Client: Which surface does this nanobody cover on its target, a winged helix-turn-helix domain-containing protein from Pasteurellaceae?

Target: MNTIKDTSTATQRQEIIKALRLGSKSTIQFREEMGICSPAPRVKELRERGFDISTSYRQETDTAGVKHRIGVYTLIAEPETKGIGGK

Starting nanobody: QVQLQESGGGLVQAGGSLRLSCAASGSGFSDYTMDWDRQAPGKQRELVATISTNGRTKYADSVKGRFTISRDNAKNTVYLQMNSLKPEDTAVYYCNAFLIDSSLDLYDYWGQGTQVTVSS

Consultant: It covers the target's helix around Q14, E15, K18 and R21, reaches R49 on another helix, and follows the tail around K82. Nanobody numbering is sequential, with no antibody scheme. All structures and binding effects here are computed, not measured, and may be mistaken.

Client: How does binding shift with D108E in the nanobody's CDR3?

Consultant: The predicted shift is upward, so this mutant becomes the current lead. Binder E108 keeps the salt bridge to target R21 without the aspartate's close approach to target E78, and binder Y109 gains contact with target G85. The longer side chain may position the charge better.

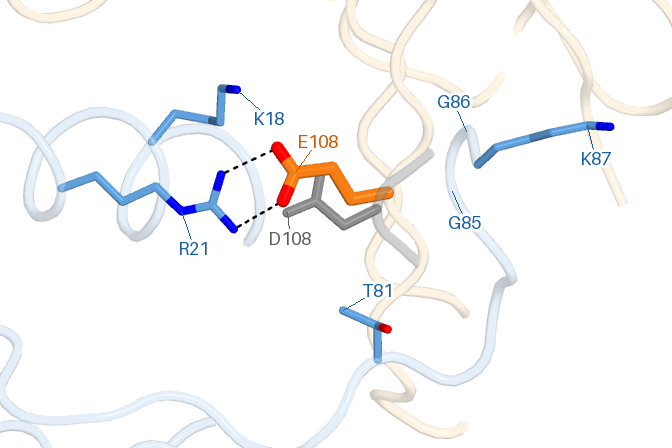
D108E near target K18, R21 and T81, with the old side chain gray, the new one orange and target residues blue. The close-ups each come from a single predicted structure, whose polar contacts are dashed; the text goes by what most predictions agree on, which may be fewer bonds.

Client: Are N54S and R56K in CDR2, with L106V and Y107H in CDR3, worth keeping?

Consultant: No, predicted binding declines sharply. Binder S54 gains a hydrogen bond to target E15, and K56 preserves the salt bridge there. But V106 loses the backbone pairing with target K82, and H107 gives up the tyrosine's packing on target K82 and G83. A loosened tail could explain it, though no mutation is isolated.

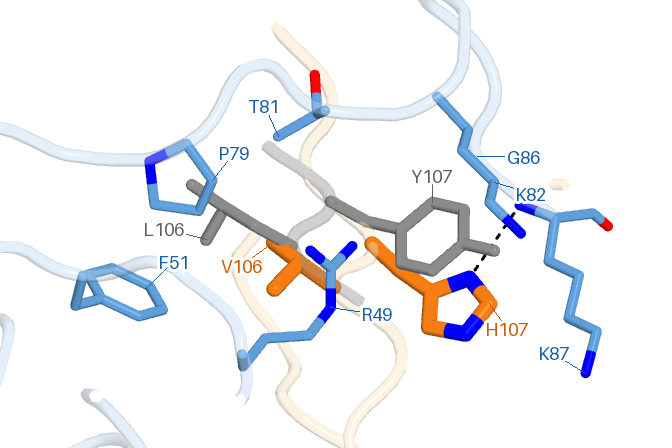
L106V and Y107H, with target F51, T81 and K82.

Client: Does the CDR3 mutant L104V bind more tightly or loosely than the current lead?

Consultant: More loosely, by prediction. The leucine rests against target R13, E45 and R49, whereas valine only grazes R49. These charged residues have hydrocarbon stems, which valine is probably too short to reach.

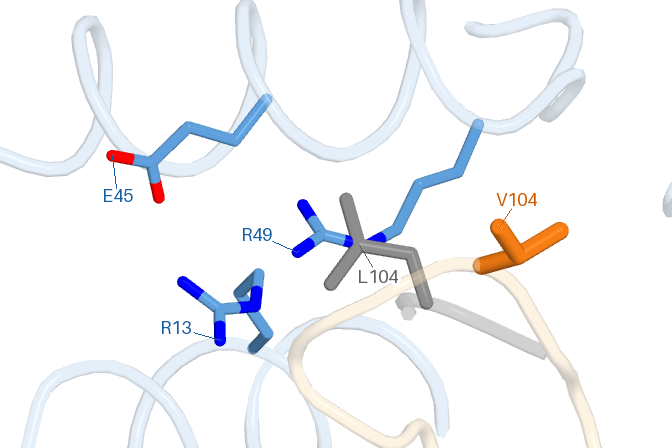
L104V, with target R13, E45 and R49.

Client: With Y107E, does CDR3 hold the target as well?

Consultant: No, the modelled hold is weaker. Glutamate still touches target K82 but forms no salt bridge and loses G83, while binder Y109 loses target G85. A broad ring seems to suit this stretch better than an opposite charge.

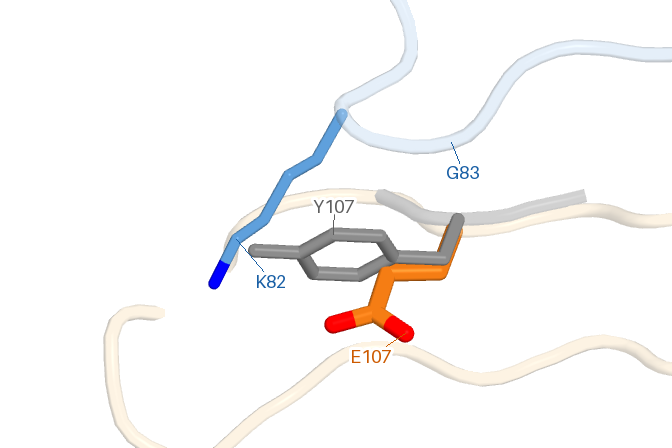
Y107E, with target K82 and G83.

Client: Does L106F, next door, leave binding intact?

Consultant: No, it impairs predicted binding. Phenylalanine keeps the leucine's contacts with target F51, T81 and K82, adds P79 and E80, and makes a backbone hydrogen bond to T81. Those added contacts don't explain the decline.

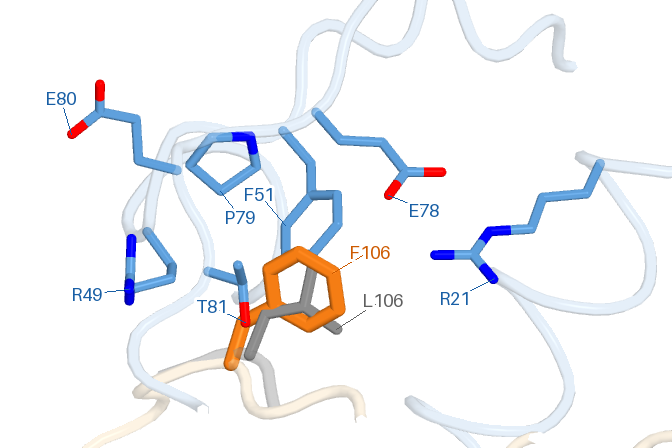
L106F, with target F51, P79, E80 and T81.

Client: Which way does E108Y in CDR3 move binding?

Consultant: Steeply downward in the prediction. Tyrosine cannot replace the salt bridge to target R21, and the mutant has no reliable placement on the target. That suggests the acid helps anchor the loop.

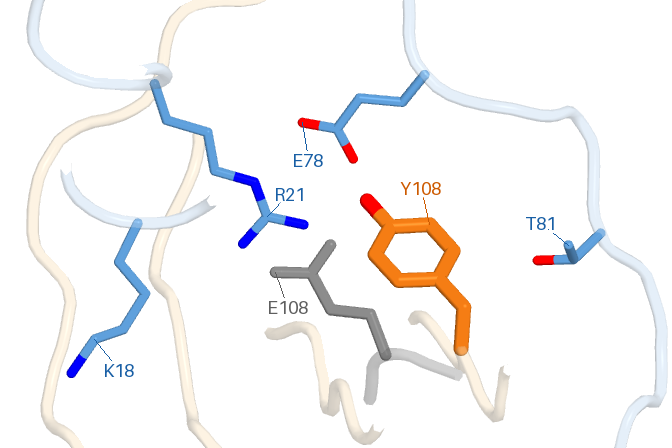
E108Y, with target K18, R21 and E78.

Client: Would R56V in CDR2 with L99I in CDR3 be worth adopting?

Consultant: No, computed binding falls. Binder V56 only brushes target E15, where arginine forms a salt bridge, while I99 sits against target Q14 more closely than leucine. The lost reach at 56 may outweigh that gain, but the effects can't be separated.

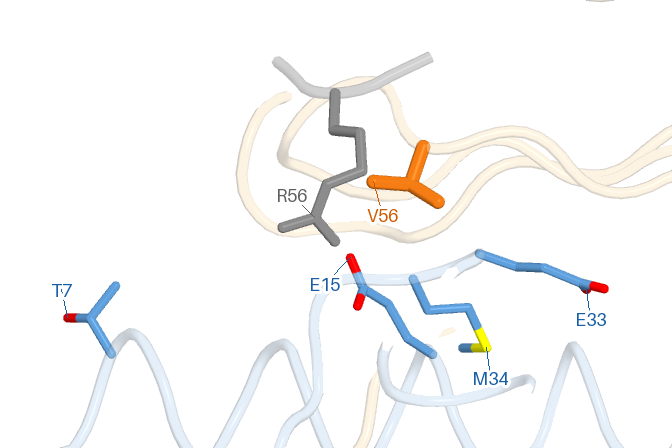
R56V, with target E15, E33 and M34.

Client: Is binding tighter or looser with F98H in CDR3?

Consultant: Far looser, as modelled. The phenylalanine lies across target Q14, I17, K18 and R21; with histidine, no dependable pose emerges. A smaller, polar ring probably covers the isoleucine and surrounding side-chain stems poorly.

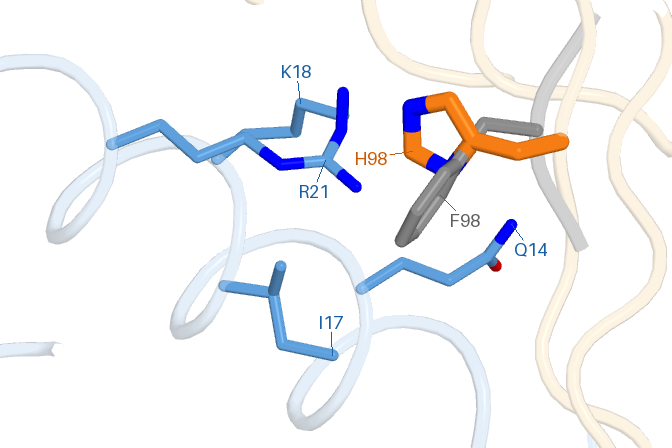
F98H, with target Q14, I17, K18 and R21.

Client: Does the nanobody hold on as well with Y107N in CDR3?

Consultant: No, it is predicted to hold far less well. The tyrosine's packing on target K82 and G83 disappears, asparagine finds no lasting partner, and the nanobody sits differently. As with glutamate, losing the ring is a plausible cause.

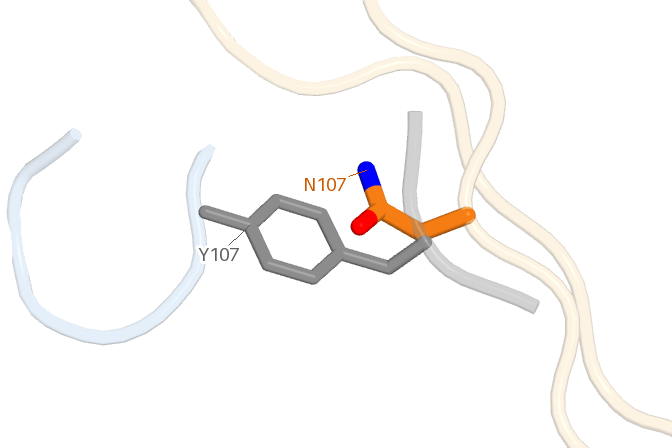
Y107N, with the old binder laid onto the new pose and no target residue near enough to draw.

Client: Do T50V and K58L in CDR2, with S102D and L106F in CDR3, leave binding intact?

Consultant: Yes, they improve predicted binding, and all four enter the current lead. Binder V50 meets target K18, where threonine has no stable contact. L58 settles on target A19, L22 and M34, a nonpolar patch whose edge the lysine only skims. D102, like the serine, has no lasting contact, and F106 again extends to target P79 and E80. Binder L47 also gains target R21, and E108 a backbone hydrogen bond to target T81. Since L106F alone scores as a loss, the CDR2 packing is a likelier explanation, though unproven.

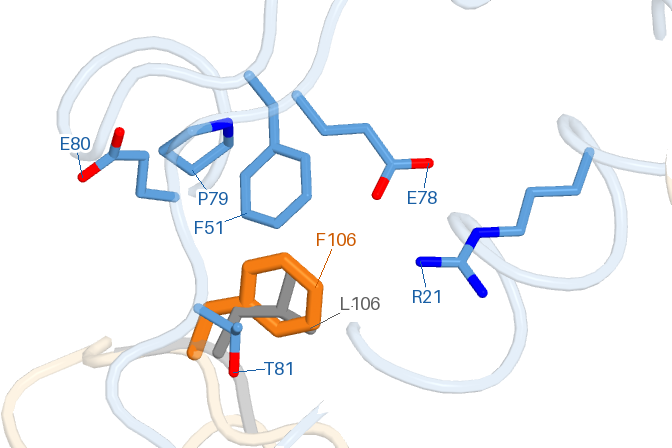
L106F, with target F51, P79, E80 and T81.

Client: How does binding respond to L58T in CDR2 plus N96D, L99Q and D105E in CDR3?

Consultant: It is predicted to drop greatly. Binder T58 keeps target L22 but loses A19 and M34; F106 loses target E80, and E108 its bond to target T81. Q99 still just grazes target Q14, and E105 retains the salt bridges to target R49 and K82. D96 upgrades a hydrogen bond with target K18 to a salt bridge, and D102 gains one with target R13. The extra charge pairs apparently cannot offset the losses.

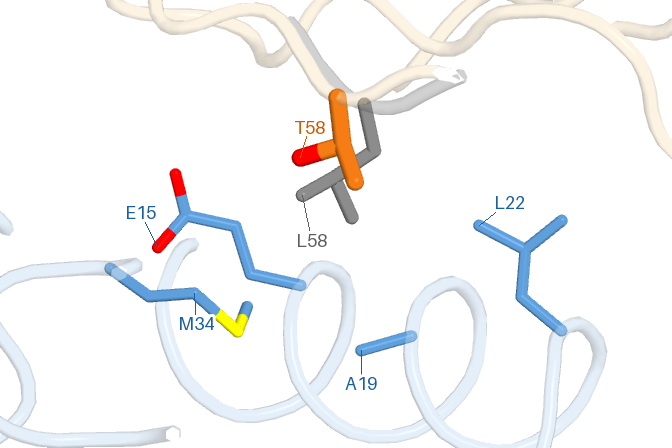
L58T, with target A19, L22 and M34.

Client: Is L58K alone, restoring the original CDR2 lysine, worth keeping?

Consultant: No, expected binding declines sharply. Lysine abandons target A19, L22 and M34, pairing with E33 but approaching the like-charged K25. Binder W110 gains a backbone bond to target G86, to no avail. This single mutation isolates the value of leucine, presumably as cover for the nonpolar patch.

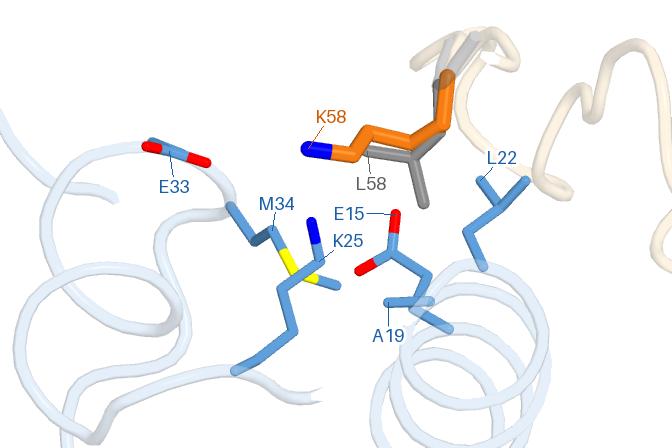
L58K, with target A19, L22, K25, E33 and M34.

Client: Tighter or looser with T33K in CDR1, S52R and L58P in CDR2, and Y107K in CDR3?

Consultant: Much looser by prediction, with no trustworthy pose. In the current lead, binder T33 and S52 hydrogen-bond to target Q14 and E15, while L58 and Y107 supply packing. Long cations may crowd the helix or repel target K18 and K82, and proline may distort the backbone, but the blame can't be apportioned.

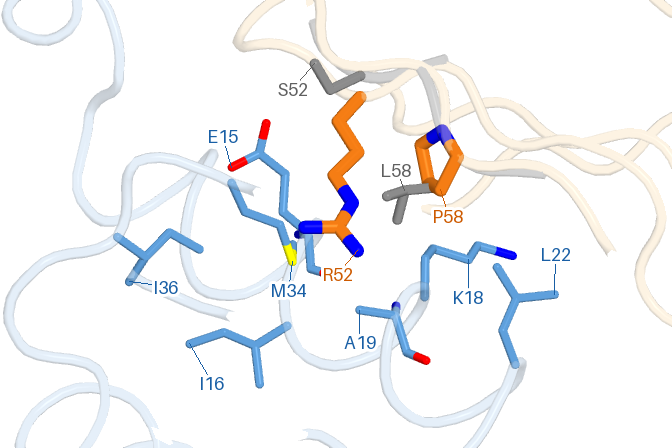
S52R and L58P laid onto the earlier design's pose, with target E15, A19, L22 and M34.

Client: Does the hold survive R56N in CDR2 with I100Y in CDR3?

Consultant: The modelled hold is far weaker. Binder N56 has only a hydrogen bond to target E15, losing the salt bridge and M34. Y100 keeps its backbone bond to target Q14 and its contact with F51, but trades packing on R13 and Q14 for I17, L46 and R49. Binder D102 gains a salt bridge to target R13, while L104 loses that residue and F106 its bond to target T81. Either mutation could be responsible.

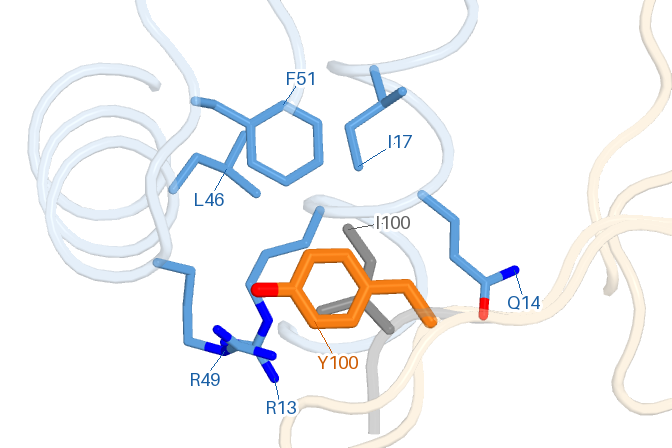
I100Y, with target R13, Q14, I17, L46, R49 and F51.

Client: Do V50L and R56N, both in CDR2, leave binding intact?

Consultant: No, they severely impair computed binding. Binder L50 still meets target K18, but N56 loses the arginine's hold on target E15 and M34. Although binder N54 picks up target K5, binder T33, L47 and L58 lose packing on target K18, R21 and L22, respectively. The bulkier leucine may push the helix away, or asparagine may be too short.

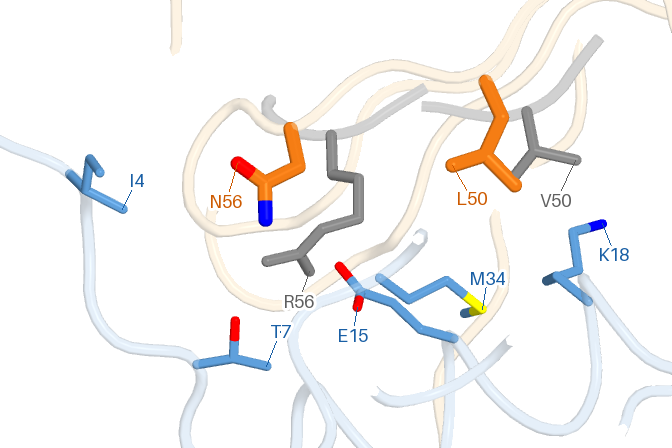
R56N and V50L, with target E15, K18 and M34.

Client: What shift comes from S52D in CDR2 with E108S in CDR3?

Consultant: A large predicted fall, with no convincing pose. Aspartate puts a negative charge where binder S52 hydrogen-bonds to target E15. Serine at 108 cannot supply the current lead's salt bridges to target K18 and R21. Both plausibly hurt.

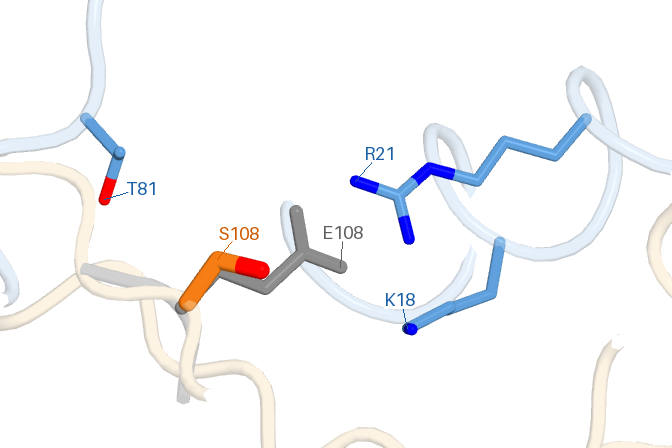
E108S, with target K18, R21 and T81.

Client: Are T53S and R56L in CDR2 worth adopting?

Consultant: Yes, predicted binding improves, and both join the current lead. Binder S53 keeps the threonine's hydrogen bond to target T11. L56 gives up the salt bridge to target E15 and the hydrogen bond to M34's backbone, yet lies against both residues. That salt bridge is thus dispensable here. Leucine may offer nonpolar reach that valine and asparagine lack, although neither mutation is isolated.

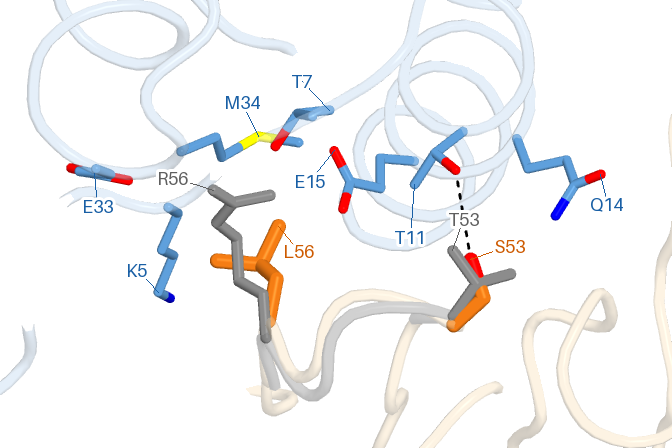
R56L and T53S, with target T11, E15 and M34.

Client: Which design is best overall?

Consultant: That last mutant, carrying T50V, T53S, R56L, K58L, S102D, L106F and D108E. It is predicted to bind far better than the start, with moderate confidence in the interface.

Final nanobody: QVQLQESGGGLVQAGGSLRLSCAASGSGFSDYTMDWDRQAPGKQRELVAVISSNGLTLYADSVKGRFTISRDNAKNTVYLQMNSLKPEDTAVYYCNAFLIDDSLDFYEYWGQGTQVTVSS

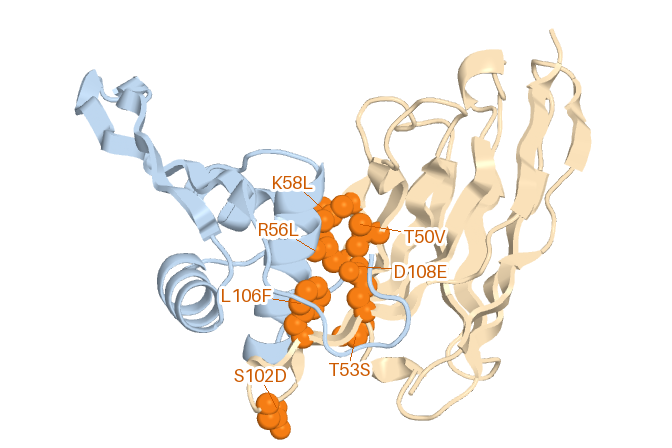
The final complex, with the target pale blue, the binder pale orange and side chains that differ from the start as orange spheres.

Client: What does this target want from a binder?

Consultant: The predictions favor nonpolar cover with a few well-placed polar anchors. The clearest preferences are binder F98 across the helix around target I17, L58 on target A19, L22 and M34, L104 reaching target R13, E45 and R49, Y107 against the tail, and glutamate at 108 facing target K18 and R21. Less certain, because they change only in combination, are V50 and L56 for packing, and small hydrogen-bonding residues at 33, 52 and 53.

The predictions disfavor shortening 104, replacing the rings at 98 and 107 with polar side chains, putting lysine at 58, and removing the acid at 108. Extra contacts or salt bridges alone are no guarantee of better predicted binding.